# Walking through a minibinder interface on a pyrophosphokinase

The surface this binder covers is formed by two helical stretches and the loops beside them, a mix of small hydrophobic side chains, exposed backbone and arginines. It belongs to 2-amino-4-hydroxy-6-hydroxymethyldihydropteridine pyrophosphokinase, a folate-pathway enzyme, here from Alphaproteobacteria.

Target sequence: MILIALGSNLPGPGGTPRATVEAALAALSRADLSVVACSPWYRSAPVPPSDQPWFVNGVARIAFDGGGPADLMARLHTVEAAFGRRRDGTRNAARTLDLDLLDFDGAISDAGPILPHPRLTDRAFVLLPLADVASDWRHPVDGRPVADLVAALGPIAGIERDETEEDRATPTSR

Starting binder, a helical minibinder of 72 residues: SSIPDRLLDRIRAIVFRAMGAGRATDADKREVARLAKAVLRRPDATREQREILDILLSQIGLDYAKLAREAQ

This is the structural model for those sequences.
Amino acid sequence: MILIALGSNLPGPGGTPRATVEAALAALSRADLSVVACSPWYRSAPVPPSDQPWFVNGVARIAFDGGGPADLMARLHTVEAAFGRRRDGTRNAARTLDLDLLDFDGAISDAGPILPHPRLTDRAFVLLPLADVASDWRHPVDGRPVADLVAALGPIAGIERDETEEDRATPTSR
Amino acid sequence: SSIPDRLLDRIRAIVFRAMGAGRATDADKREVARLAKAVLRRPDATREQREILDILLSQIGLDYAKLAREAQ
Repeated sequence: MILIALGSNLPGPGGTPRATVEAALAALSRADLSVVACSPWYRSAPVPPSDQPWFVNGVARIAFDGGGPADLMARLHTVEAAFGRRRDGTRNAARTLDLDLLDFDGAISDAGPILPHPRLTDRAFVLLPLADVASDWRHPVDGRPVADLVAALGPIAGIERDETEEDRATPTSR
Repeated sequence: SSIPDRLLDRIRAIVFRAMGAGRATDADKREVARLAKAVLRRPDATREQREILDILLSQIGLDYAKLAREAQ
């Protein structure tokens, strides 16, 4: 599986972080990249704690035939750059869009990029949506099921499903 | 920052403002198209900068390939 994480806590196109991550999925869906499935969106508190807006997070499973992990990383960076931070008043504040490569067909790499993503196992805002979109996924290094990784987080706070009336009426397909 | 980067910043500002307002006006689309051709005519515009432009244009329904032909 090829898996990416999406995150935003700033208004982008459409005026909300959710609209920003939805626009990012559309921007990713070009030529040699297709979104096979996307998790429900989650809202998460900023880490470290601050008065910044909550994040919207999700995980997408994609198909990519444009090359290897480095080629995909370049695509993710280009989409992030298109959604770049506003000028004036944005000094080291939250980013408009974060895209992370989590797994590329089980590849294990120490560089260019590091795979699987080195911090995915510590992040509820990655593991929860990952478990929704790829419940049969196993960590490439040790074979641990995603459900066991979620359990290892212990008590989880500051994260919830980002559900709208439309989400409840239109269940996620597999 | 490079001239293509500064042009892209101007395009981004218009595109994001238009999307936040719920639609791009004809005036917004004309100004973005003008700036887009200015990027496309820059000999120092990189492949990545042109890809960023394509993504921004798509947010308001403008066609990169059409504008690239017009910029020639």

All structures and binding effects here are computed, and none is measured in a laboratory. Each variant is built from and compared with the parent, meaning the best design so far.

## R12I

The R12I variant is predicted to be a much weaker binder than the starting design. In the binder's first helix, R12 hydrogen-bonds to the backbone of target A81 and A82 and rests against G84, where a target helix ends. Isoleucine reaches target R85, but its side chain cannot hydrogen-bond, which probably explains the loss.

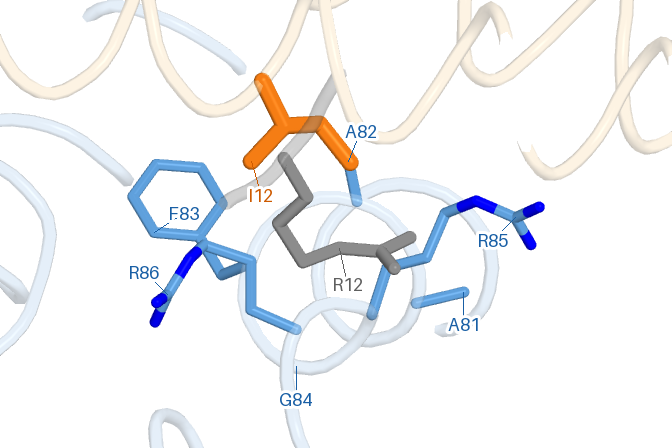
R12I near target A81, A82 and G84 to R86, with the old side chain gray, the new one orange and target residues blue. Throughout, dashed lines are the polar contacts of just the one model drawn; the text follows the consensus of the predictions, so the two can differ.

## D54W

This variant's engagement with the target likely fades. D54, in the binder's third helix, forms a salt bridge with target R30. Tryptophan lies against that arginine without offering a charge. Binder E51 picks up a salt bridge to R30, apparently too little to compensate.

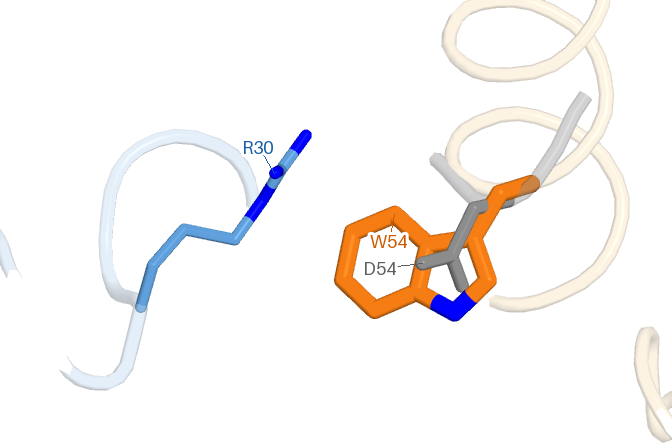
D54W beside target R30.

## Q59L

According to the structural model, Q59L increases binding. In the third helix, glutamine only grazes target A23, A27 and F83, whereas leucine settles against F83. A hydrophobic side chain plausibly suits this nonpolar patch better than an amide. This variant becomes the parent.

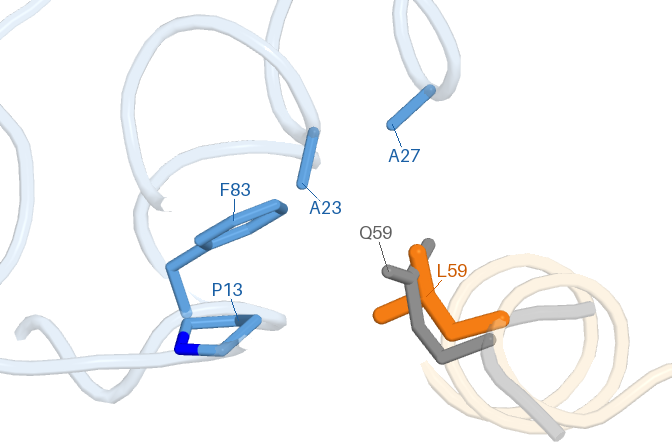
Q59L among target P13, A23, A27 and F83.

## R12V and S58M

Together, these replacements are predicted to be highly detrimental. Valine trades the backbone hydrogen bonds of R12 for contact with target R85. In the third helix, methionine reaches target A26 and A27, where serine only brushed R30. The resemblance to R12I points to the lost arginine, though S58M is not tested alone.

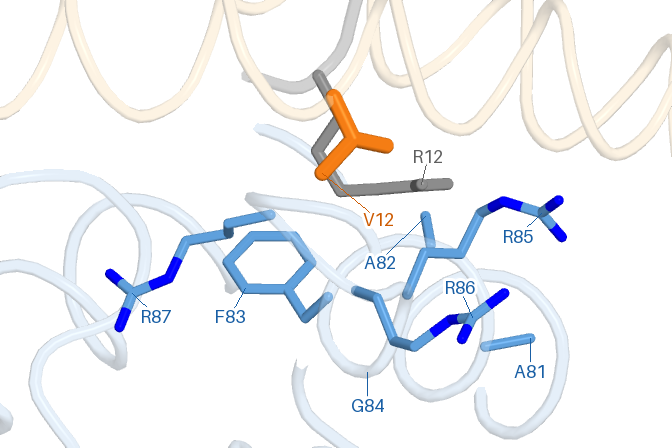
R12V beside target A81 to R87.

## R12I and E48P

This variant's modelled grip is far looser than the parent's. Neither new residue keeps a steady target contact, and binder I55 loses target R30. Proline could disturb the third helix, where E48 skimmed target T78, but R12I alone was already very costly.

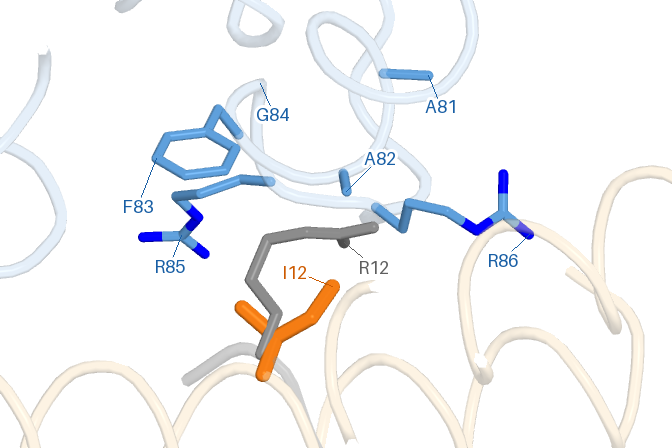
R12I, from the variant with E48P, beside target A81 to R86.

## E48Q and S58G

With E48Q and S58G, the predicted hold on the target tightens. Glutamine skims target T78 just as glutamate did, and glycine gives up serine's faint contact with target R30. These contacts do not explain the gain, and neither replacement can be credited separately. Both join Q59L in the new parent.

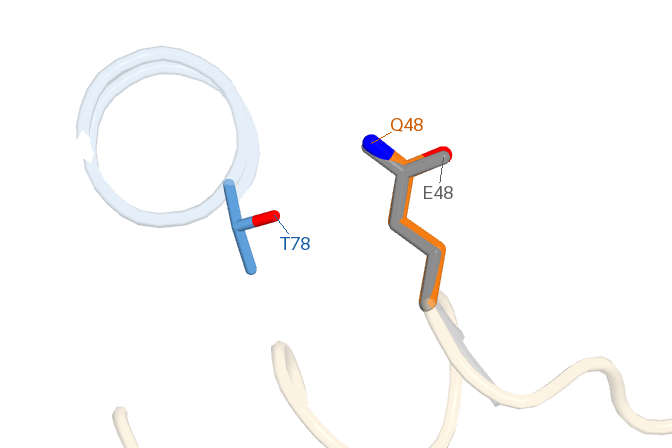
E48Q beside target T78.

## G20A

The G20A variant is expected to bind about as well as the parent. G20, in the first helix, sits at the edge of target loop residues G14 and G15. Alanine's methyl group makes firmer contact with G14, seemingly too small a change to matter. The parent stays.

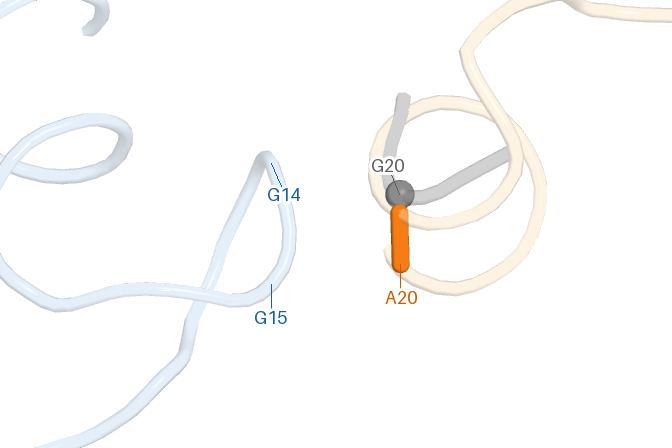
G20A beside target G14 and G15.

## L59V

Engagement likely weakens with L59V. Valine still meets target F83, but binder F16 loses target G12 and binder M19 loses target P13. The shorter, branched side chain may be less able to support the first helix against that loop.

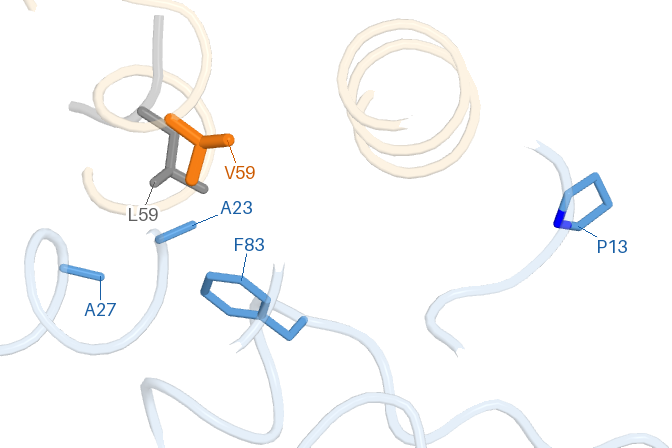
L59V among target P13, A23, A27 and F83.

## G20A and A27E

The model has this pair leaving binding essentially unaffected. This time alanine merely brushes target G14 and G15, as glycine did. Binder position 27, in the second helix, has no steady target contact as alanine or glutamate, so the added charge probably goes unfelt. Neither replacement is kept.

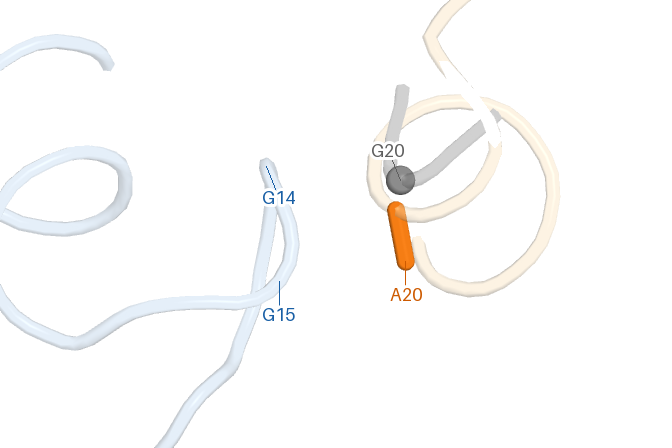
G20A, from the variant with A27E, beside target G14 and G15.

## Q48L and I55L

These replacements are predicted to be very harmful to binding. L48 makes firmer contact with target T78. In the third helix, L55 keeps isoleucine's partners, target R30, T78, V79 and A82, and adds A27, while binder M19 gains target A23. The contacts do not account for the drop, a reminder that touching more residues need not mean fitting better.

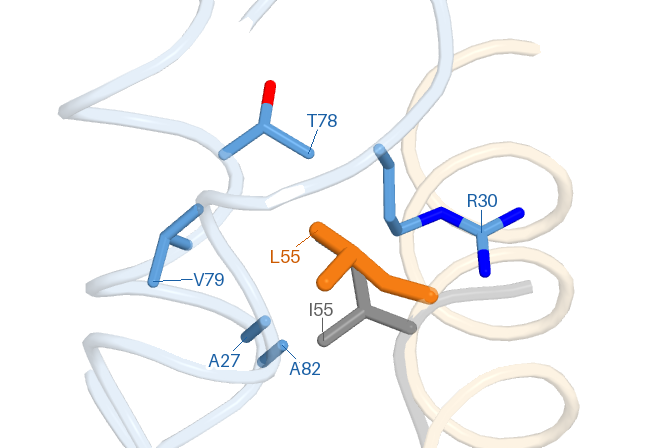
I55L among target A27, R30, T78, V79 and A82.

## F16I

The F16I variant's computed grip is looser than the parent's. From the first helix, the ring of F16 lies against target G12, P13 and F83, bridging a loop and a helix. Isoleucine makes no steady contact, suggesting that hydrophobicity is not enough without the ring's reach and flat face.

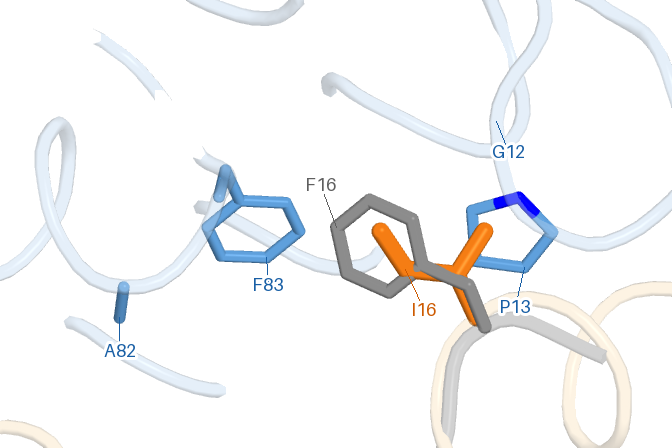
F16I near target G12, P13, A82 and F83.

## R12K and M19V

With this pair, the modelled hold loosens. Lysine hydrogen-bonds to the backbone of target A81 and G84, where arginine bonded to A81 and A82. V19, in the first helix, keeps methionine's contact with target P13. Binder D9 gains target R86, but F16 loses target G12. The decline is milder than with isoleucine or valine at position 12, perhaps because lysine still donates hydrogen bonds, though M19V clouds the comparison.

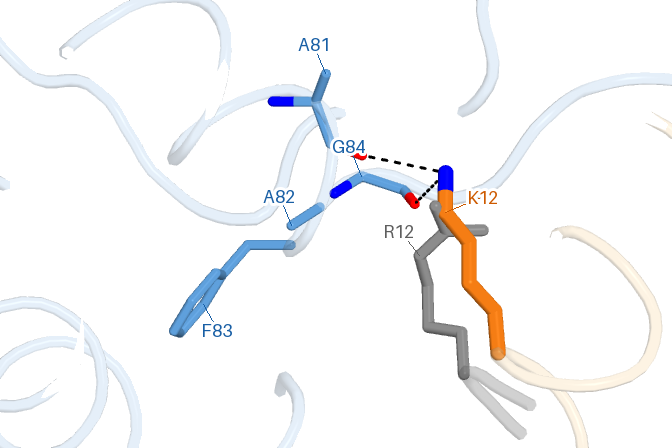
R12K beside target A81 to G84.

## F16D and E51D

This variant is predicted to be a far weaker binder. D16 only grazes target P13, giving up the ring's packing and putting a charge by a nonpolar patch, the likely main cost. In the third helix, D51 skims target R30 and T78, where glutamate skimmed T78.

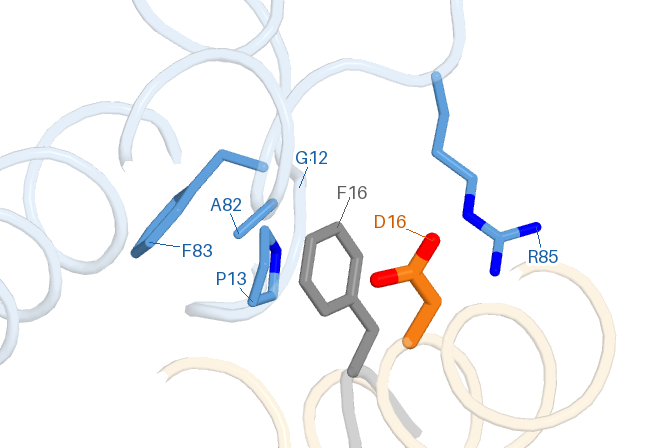
F16D near target G12, P13, A82, F83 and R85.

## F16V and Q48I

Engagement likely falls sharply with this pair. V16 has no steady target contact, and I48 stays marginal at target T78. The binder shifts: its M19 gains target G12, while its R12 and I52 lose packing against target A82 and A81, respectively. Removing the ring may let the binder slip, although Q48I could contribute.

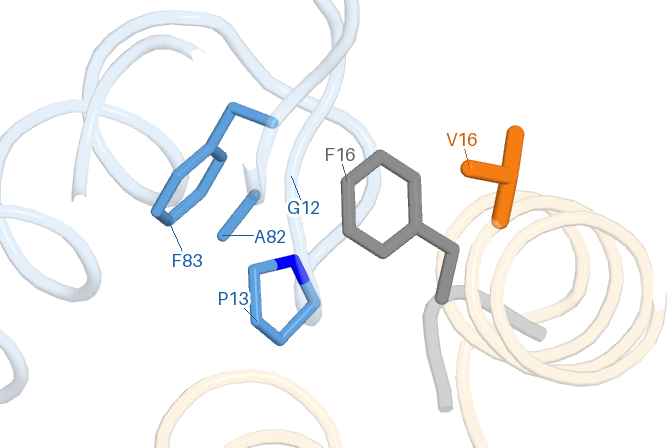
F16V near target G12, P13, A82 and F83.

## F16Y and G20L

According to the model, these replacements greatly decrease binding. Tyrosine only brushes target L10 and F83, leaving G12 and P13. L20 meets target P11 in place of G14 and G15, and binder R12 loses its packing against target A82. The added hydroxyl, the bulkier leucine or both may crowd the loop.

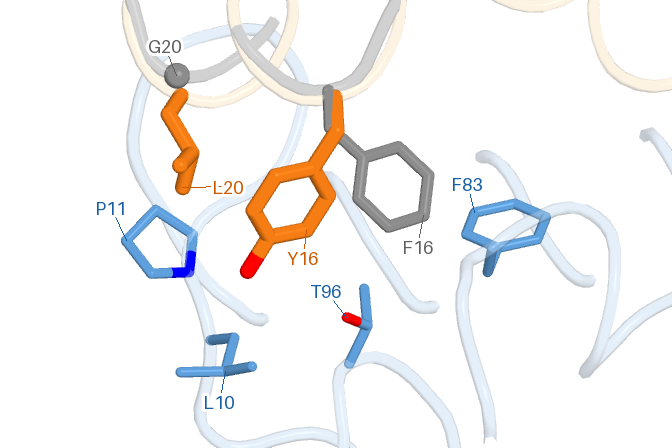
F16Y and G20L near target L10, P11, F83 and T96, with the old binder laid onto the new pose.

## F16D and Q48H

This pair is predicted to be strongly detrimental. H48 makes firmer contact with target T78, but D16 barely reaches target G12 and P13 and no longer meets F83. Both variants carrying F16D fare similarly, which implicates their shared replacement.

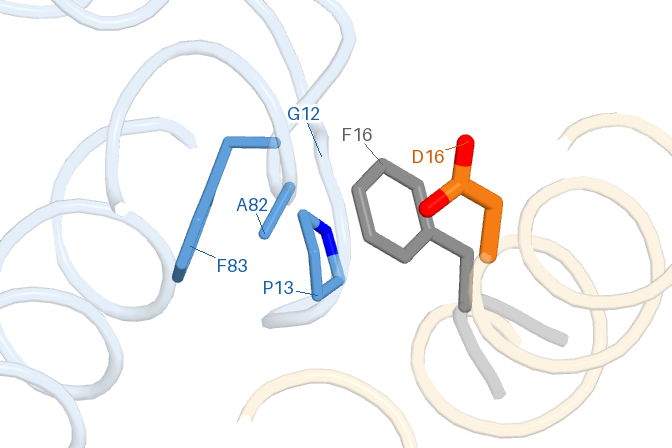
F16D, from the variant with Q48H, near target G12, P13, A82 and F83.

## The final design

The best design overall carries E48Q, S58G and Q59L. It is predicted to bind better than the starting design, with a confidently modelled interface.

Final sequence: SSIPDRLLDRIRAIVFRAMGAGRATDADKREVARLAKAVLRRPDATRQQREILDILLGLIGLDYAKLAREAQ

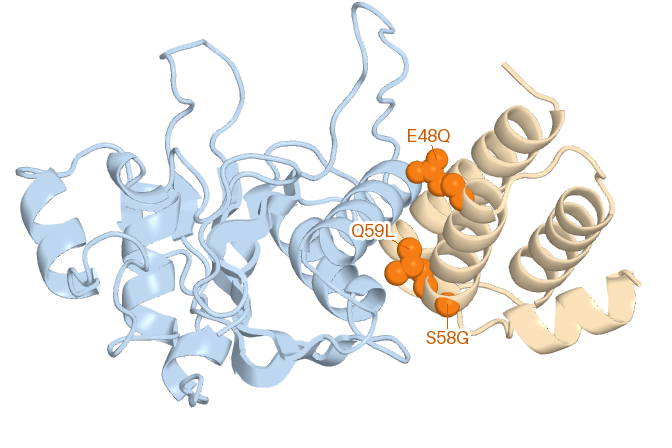
The final complex, with the target pale blue, the binder pale orange and side chains that differ from the start as orange spheres.

## What this target wants from a binder

The predictions favor a hydrophobic center flanked by polar anchors. Around target F83, they favor phenylalanine at binder position 16, which also reaches the G12–P13 loop alongside binder M19, and leucine at position 59 over glutamine or valine. Binder I52, I55 and L56 supply nonpolar side chains around target A82, although none is tested alone.

The favored anchors are arginine at binder position 12, donating hydrogen bonds to the backbone of target A81 and A82, and aspartate at position 54, pairing with target R30. Glutamine at binder position 48 and glycine at 58 are favored as a pair, for unclear reasons, while position 20 accepts glycine or alanine.

The predictions argue against swapping either anchor for a hydrophobic residue, shrinking or charging binder position 16, and assuming that conservative replacements or extra contacts will preserve the fit.